User: The target is a penicillinase repressor/PAS domain protein from Geoglobus: MNPVSWSLTDKELKIISILKSGKKMSAREVKRELESDGIKVPYTTVSSALEKLYSEGILERKEVRSRGRYGKKYLYYLNENIMALDSSDPLAEVIKNVFTPANVIHSNDSVAFIDKKGILTFLYGNSKIINDSGVIGKSVEELHSKVTAKFVRQIFEELRNRKKDVFRRTVTHEGKEYEKFYCAIRSSDDEFLGVLVITRPAEESKKLPPEVIYP
The starting minibinder is: MTESERLLQEAIRQIERLLERASDPEKRKQMRNFIKFLRRLIKDAPGGFTKSAVARILNAAAQFIRDMAR

In silico complex, binder last:
């Protein structure tokens, strides 16, 4: 199991565990394996979970013709690069127990880090959505208009002063709405180290699973 | 070594395994940048991080690993 796949449900983790052997399996075969472990779920639940894991890049699928000429079906297996990760580590279970909704990172998210000096030191994902012209090493003041920089500074002061741990706001970029989460990163001694900024399309937030287990 | 550092070092190790297999120059650059970012965080917090900070950093690392593995 990939130890850093903490957005996964218990059923999805079990499916991944079944597929760790490298065996290519149909949804019906996966359902049977779940049932042999005492987990009774409808076929459509299993099929939907497999398609979700495929769409997220965790699984690959291969279209095959049925042996009995029942048309097309998919065989699912773990992505080769995921298989190469050490999946025996319990890291994924530990991370799952500490997640909150604000901690969930989606595939369309962008991630930036602004250190305690206000310098952008890291950027990943759809960076143009975060700061259009974001450049590593630039300050908040260099990346924004004076009005926006003042507002972002106020957010940082609230995070630095422990008035909040997360600040959430909506922004519009090129006609689309995005949510930005400004998350304080603190040492165990409660020292403010900087801000992790997560930006996601607003419609992606509405696609969150109806049930999410929070520690 | 703190538990926080152990977890972040594990994330680094997983990214390093992907880097060994990666041929795409852009993905390789992104993986090196993420490793550098994680190493800087560890250096800046030798006593570790809060639970929420660790969770946020590792959540970002997990999504990054998934994206690089595609």
């Amino acid at each position: 199991m990939n130890p850093v796949s903490w957005s996964l449900t218990d059923k999805e983790l079990k499916i991944i565990s079944i597929l760790k052997s490298g065996k290519k399996m149909s949804a019906r075969e996966v359902k049977r394996e779940l049932e042999s472990d005492g987990i009774k779920v409808p076929y459509t639940t299993v099929s939907s979970a497999l398609e979700k894991l495929y769409s997220e890049g965790i699984l690959e699928r291969k279209e095959v013709r049925s042996r009995g000429r029942y048309g097309k079906k998919y065989l699912y297996y773990l992505n080769e690069n995921i298989m190469a990760l050490d999946s025996s580590d319990p890291l994924a279970e530990v991370i799952k127990n500490v997640f909150t909704p604000a901690n969930v990172i989606h595939s369309n998210d962008s991630v930036a880090f602004i250190d305690k000096k206000g310098i952008l030191t890291f950027l990943y994902g759809n960076s143009k959505i975060i700061n259009d012209s974001g450049v590593i090493g630039k300050s908040v003041e260099e990346l924004h208009s004076k009005v926006t920089a003042k507002f972002v500074r106020q957010i940082f002061e609230e995070l630095r002063n422990r008035k909040k741990d997360v600040f959430r706001r909506t922004v519009t970029h090129e006609g689309k709405e995005y949510e930005k989460f400004y998350c304080a990163i603190r040492s165990s001694d409660d020292e403010f180290l900087g801000v992790l900024v997560i930006t996601r399309p607003a419609e992606e937030s509405k696609k969150l699973p109806p049930e999410v287990i929070y520690p | 070594m703190t538990e926080s550092e152990r977890l972040l070092q594990e994330a680094i190790r997983q990214i390093e395994r992907l880097l060994e297999r990666a041929s795409d120059p852009e993905k390789r650059k992104q993986m090196r940048n993420f490793i550098k970012f994680l190493r800087r965080l560890i250096k800046d917090a030798p006593g570790g991080f809060t639970k929420s900070a660790v969770a946020r950093i590792l959540n970002a690392a997990a999504q990054f690993i998934r994206d690089m593995a595609r």
How does it sit?

Advisor: Every structure here, and every gain, loss or tie, is computed rather than measured. Binder helix 2 lays F34, F37 and L41 against target strand residues F113 and F122. The following loop hydrogen-bonds to target R186 and S188. Helix 3 runs past target I185, N103 and Y124, while helix 1 touches target L85 and L91.

User: What happens with N33R, F37L and Q63W together?

Advisor: The variant ranks higher and becomes the incumbent, carrying all three forward. R33 packs on target F122, which N33 only grazed, and L37 keeps the contacts with target F113 and F122. Position 63 trades target I105, H106 and S107 for N108, V111 and Y124. Greater burial may help, but the pose shifts and no substitution is isolated.

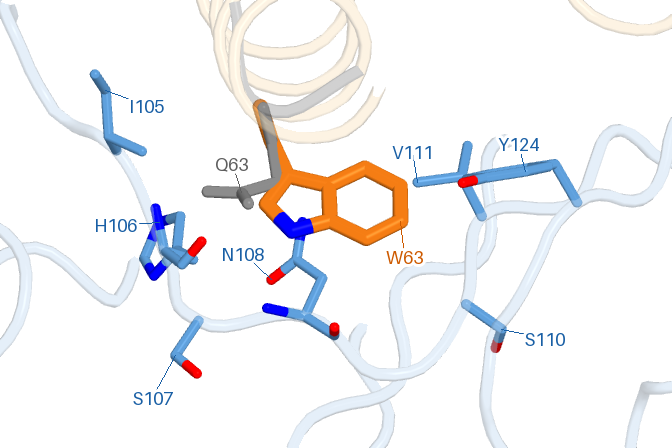
Q63W, with the old side chain gray, the new one orange, and target residues including I105, V111 and Y124 blue. Each close-up shows one of several predicted models, with close polar atoms joined by dashes; the text goes by what most predictions agree on, which may be fewer bonds.

User: And L7N, K51Q and W63Q?

Advisor: The rank barely moves, so the incumbent stays. N7 gives up target W6 and V98, Q51 hydrogen-bonds to target N97 instead of W6, and Q63 returns to target I105. Tryptophan at 63 therefore looks dispensable, at least in this combination.

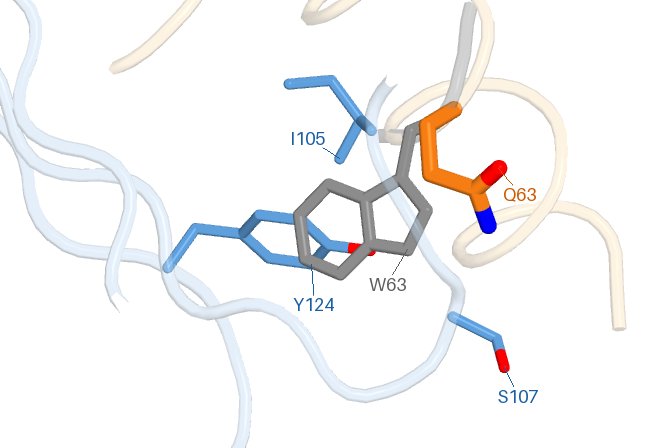
W63Q near target I105, S107 and Y124.

User: What does I57Y do?

Advisor: It underperforms badly in silico. I57 in helix 3 packs on target I185; tyrosine also reaches F113, and the pose shifts. Its bulk and hydroxyl probably suit this nonpolar patch poorly.

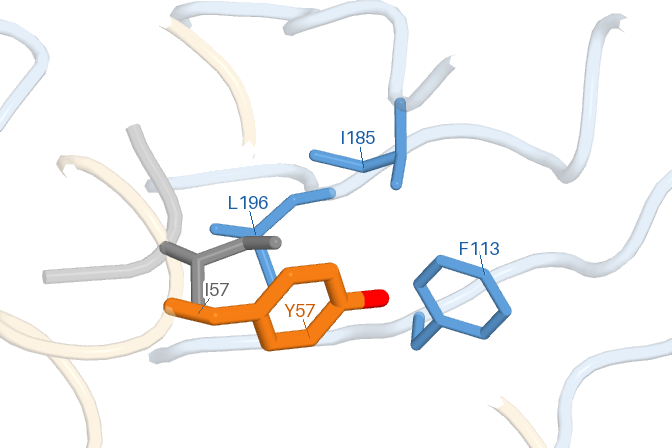
I57Y with target F113, I185 and L196.

User: How about A60D?

Advisor: By the model, it is far less likely to bind. A60 rests on target V111, whereas the variant has no reliable placement. Burying a larger, charged group against valine is plausibly costly.

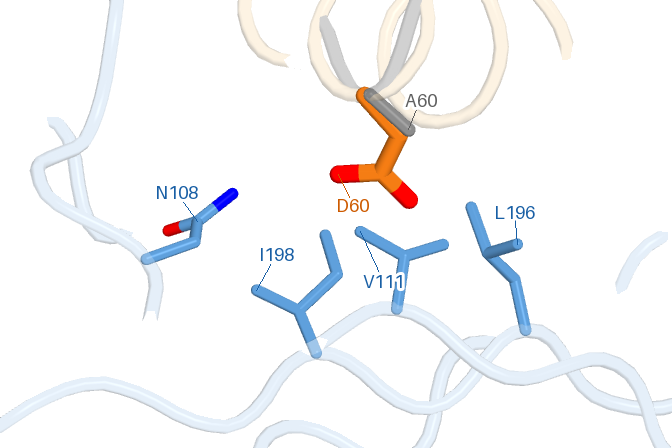
A60D overlaid on the earlier pose, near target V111, L196 and I198.

User: What comes of N59M?

Advisor: It ranks about level and is not kept. This helix 3 side chain switches from target V104 to V212 as the pose adjusts, apparently an even exchange.

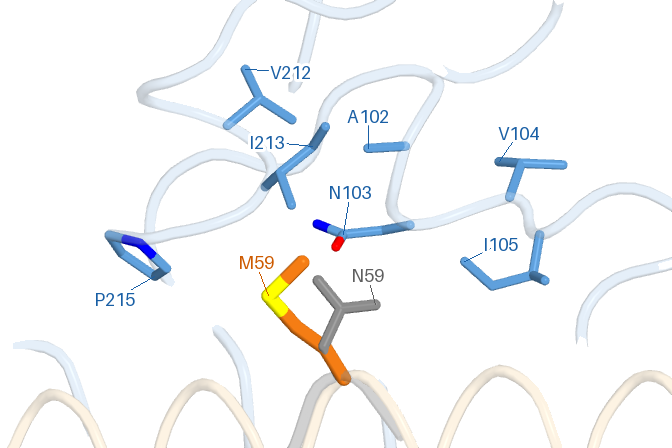
N59M near target V104 and V212.

User: And A45F, in the loop?

Advisor: It is far inferior by the score. A45 sits against target S187, and with phenylalanine the model cannot settle on a pose. There may be too little room for a ring.

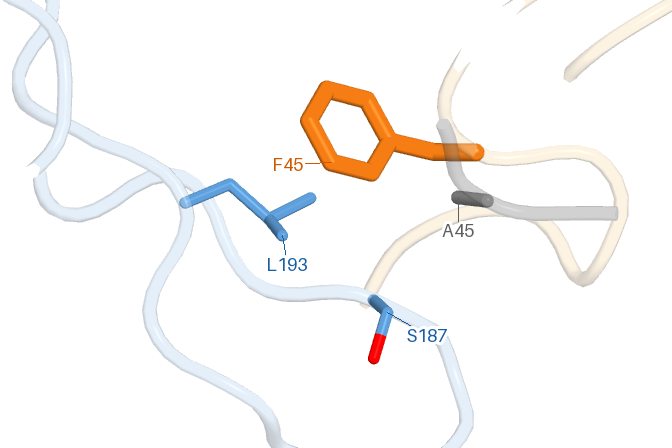
A45F beside target S187 and L193.

User: What about R56E, N59D and D67E?

Advisor: The trial is a computed tie, leaving the incumbent in place. Binder position 56 loses its hydrogen bond to the backbone of target E56 but stays on target C183. D59 forms a salt bridge with target R200, while E67 packs on target Y124 without the former hydrogen bond. Gains and losses may cancel.

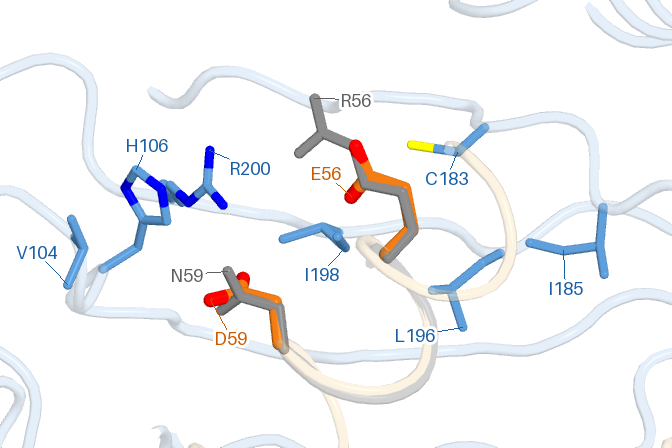
R56E and N59D near target V104, C183 and R200.

User: How do R33L, F34I and L37Q fare?

Advisor: They are predicted to destabilize the complex severely. All three original residues pack on target F122, with L37 also on F113, and no dependable pose remains. Losing a ring and putting polar glutamine against this aromatic patch could explain it, though the effects are inseparable.

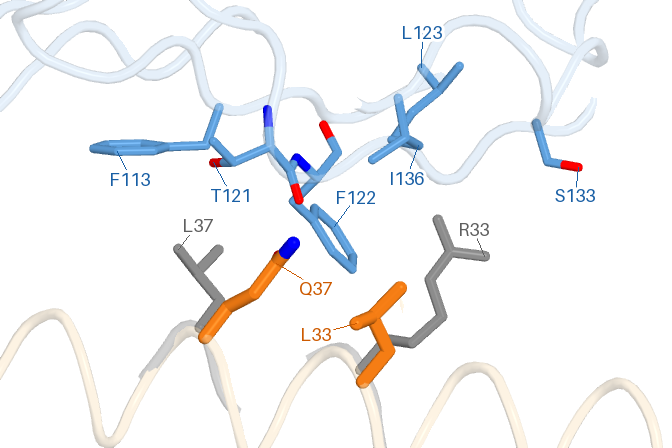
L37Q and R33L overlaid on the earlier pose, near target F113 and F122.

User: And G48Y, A60I and R66N?

Advisor: This variant ranks far lower. In the incumbent, G48 bonds to target S188 backbone to backbone, A60 touches target V111, and R66 pairs with target D89. The variant's placement is uncertain. Crowding at 60 would fit the A60D result, but any of the three could be responsible.

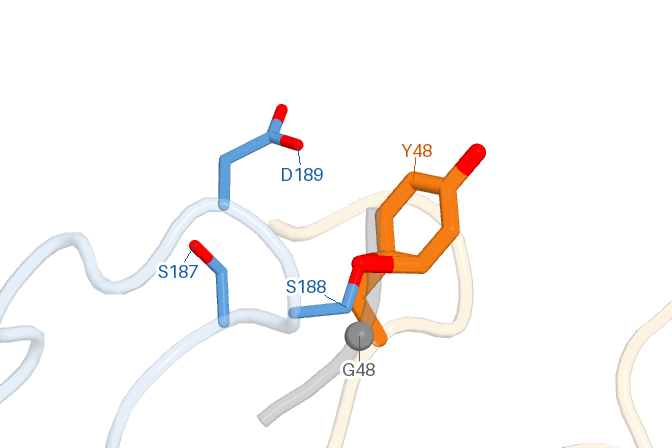
G48Y beside target S187, S188 and D189.

User: What follows from E3I, A53W and D67G?

Advisor: Binding becomes much less likely, by the model. Position 3 only skims the target either way. W53 extends from target I185 to R186, binder T50 loses its backbone bond to R186, and G67 gives up the hydrogen bond and most packing with target Y124. Tryptophan may pry the loop away, though glycine could also weaken helix 3.

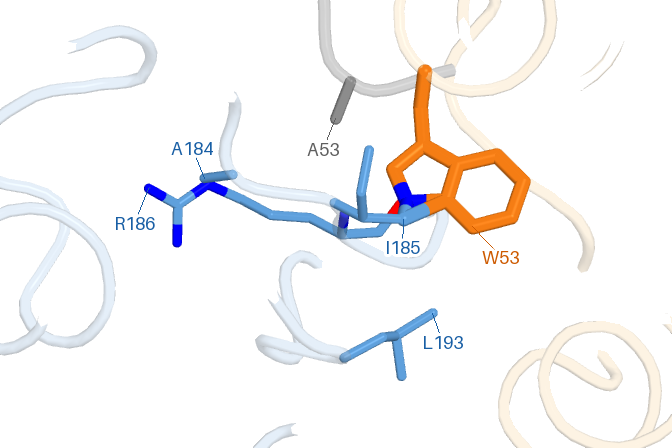
A53W with target I185 and R186.

User: How about R33K, F49W and K51I?

Advisor: In silico, the trio underperforms by a wide margin. R33 packed on target F122, F49 on target I185 and L193, and K51 on target W6 and S7. With no trustworthy new pose, crowding by W49 is only a guess.

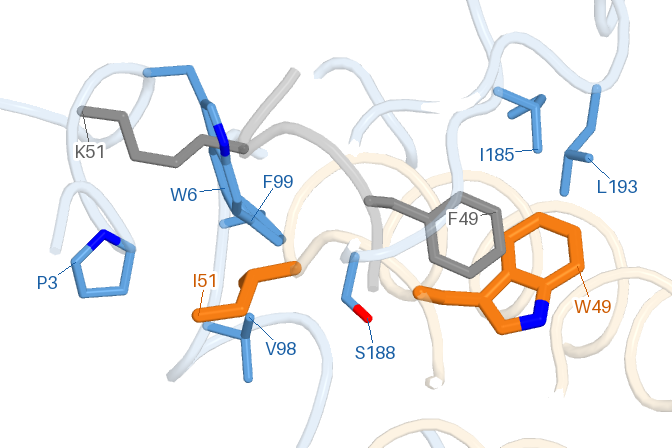
F49W and K51I near target W6, I185 and L193.

User: What does F64S do?

Advisor: It ranks much lower. F64 in helix 3 packs on target Y124, whereas serine only brushes Y124 and F122, and the pose shifts. A small polar group probably leaves this aromatic surface poorly covered.

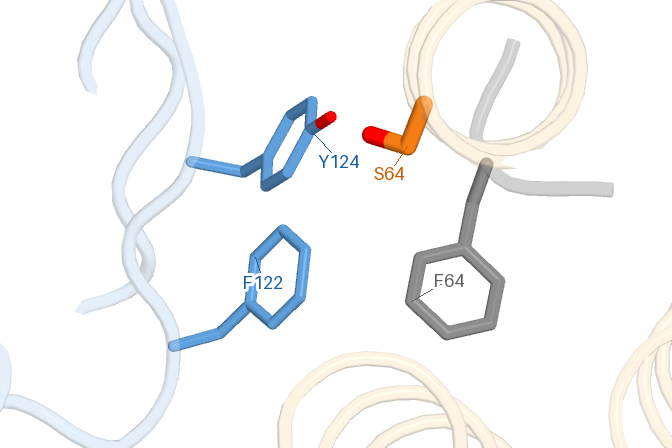
F64S beside target F122 and Y124.

User: And F49L?

Advisor: It is superior by the score and joins the incumbent. F49 packed on target I185 and L193; leucine touches them and R186 through S188 only lightly. As the pose shifts, binder G48 gains a hydrogen bond to target S188, and binder R56 packs on target N103. The smaller side chain may let the loop seat better.

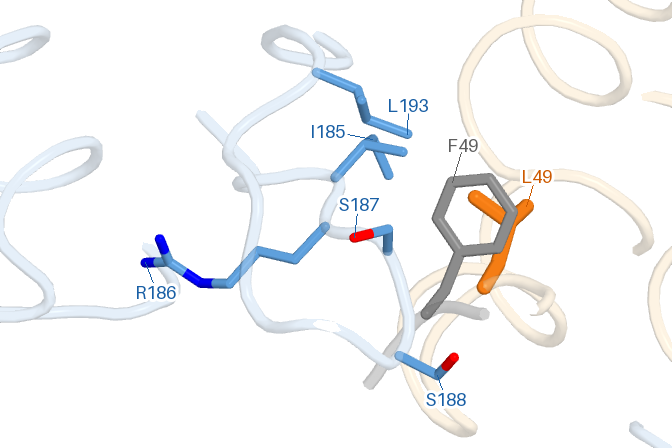
F49L with target I185, S188 and L193.

User: What about G48Y, R56S and R66N?

Advisor: The model predicts strong destabilization. Y48 keeps its backbone bonds to target S188, but neighboring binder G47 loses its own. S56 lets go of target N103, and N66 swaps a salt bridge with target E80 for a hydrogen bond to N81. G48Y and R66N have now shared two large losses, yet neither is isolated.

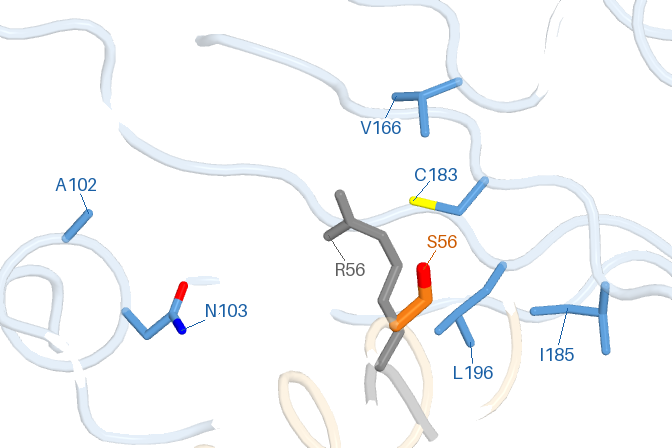
R56S near target N103 and C183.

User: How does L37P fare?

Advisor: It falls far below the incumbent in rank. L37 packs on target F113 and F122, and the proline variant finds no convincing pose. Lacking a backbone NH, proline probably distorts helix 2 while also removing leucine's packing.

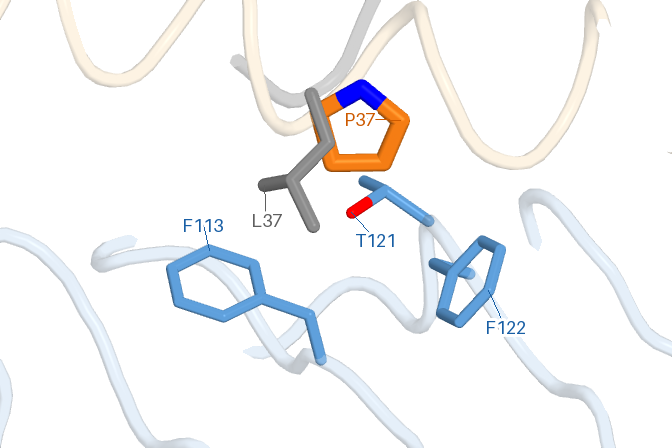
L37P overlaid on the earlier pose, near target F113 and F122.

User: And N59R?

Advisor: It performs about equally in silico and is not adopted. Position 59 leaves target N103 to hydrogen-bond with the backbone of target P215, and binder R56 makes the same move. Once again, position 59 seems able to change partners at little cost.

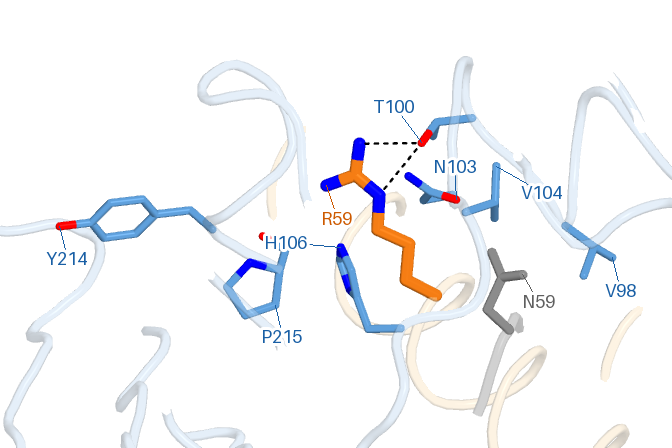
N59R near target N103 and P215.

User: What happens with F34W?

Advisor: It is inferior by the score. Both rings pack on target F122, but binder F64 loses that residue and binder L41 loses target L193. The larger ring may unsettle its neighbors, although its own contacts do not explain the drop.

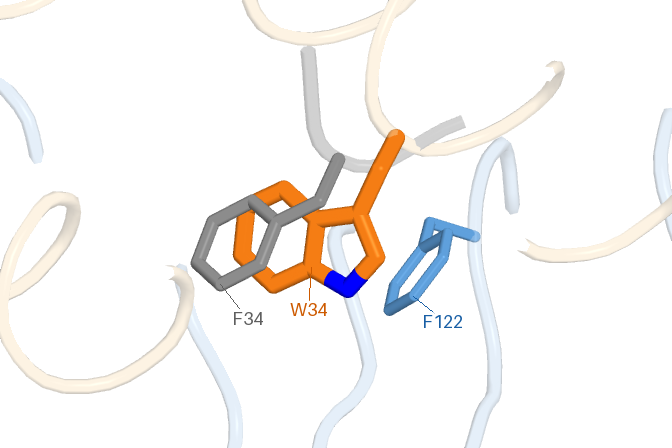
F34W against target F122.

User: And T50Q?

Advisor: The rank is essentially unchanged, so T50 stays. Glutamine retains the backbone bond and packing with target R186 and adds a hydrogen bond to target D190. That extra bond presumably earns little because water competes for it.

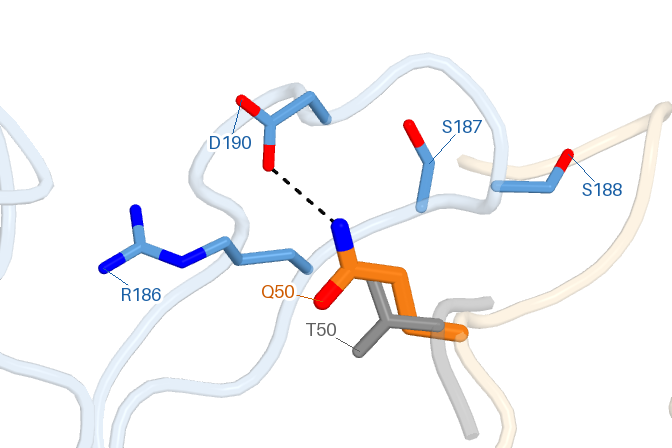
T50Q near target R186 and D190.

User: Which design is best overall?

Advisor: The incumbent with N33R, F37L, Q63W and F49L, which ranks far above the start and has a confidently predicted interface: MTESERLLQEAIRQIERLLERASDPEKRKQMRRFIKLLRRLIKDAPGGLTKSAVARILNAAAWFIRDMAR

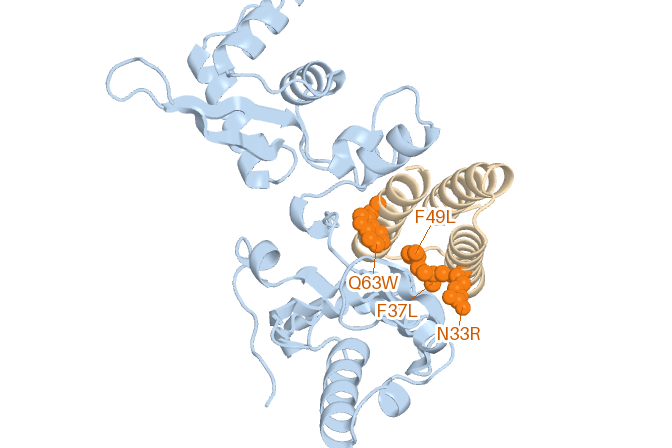
The final complex, with the target pale blue, the binder pale orange and side chains that differ from the start as orange spheres.

User: So what does this target want from a binder?

Advisor: The predictions favor well-fitted nonpolar side chains on the target's strands: binder F34 and L37 over target F122 and F113, I57 on target I185, and F64 on target F122 and Y124. Binder R33 and W63 arrive with a gain, but neither earns individual credit.

They also favor a compact binder loop whose backbone, at G47, G48 and T50, bonds to target S188 and R186. Alanine is preferred at binder 45 and 60, and leucine over phenylalanine at 49. Keeping binder G48, A53 and R66 is prudent, though that evidence comes from combined substitutions. Binder position 59 tolerates varied chemistry, and 50 accepts glutamine.

They disfavor larger rings at binder 34, 45 and 57, aspartate at 60, serine at 64 and proline at 37. An added contact alone does not ensure better predicted binding.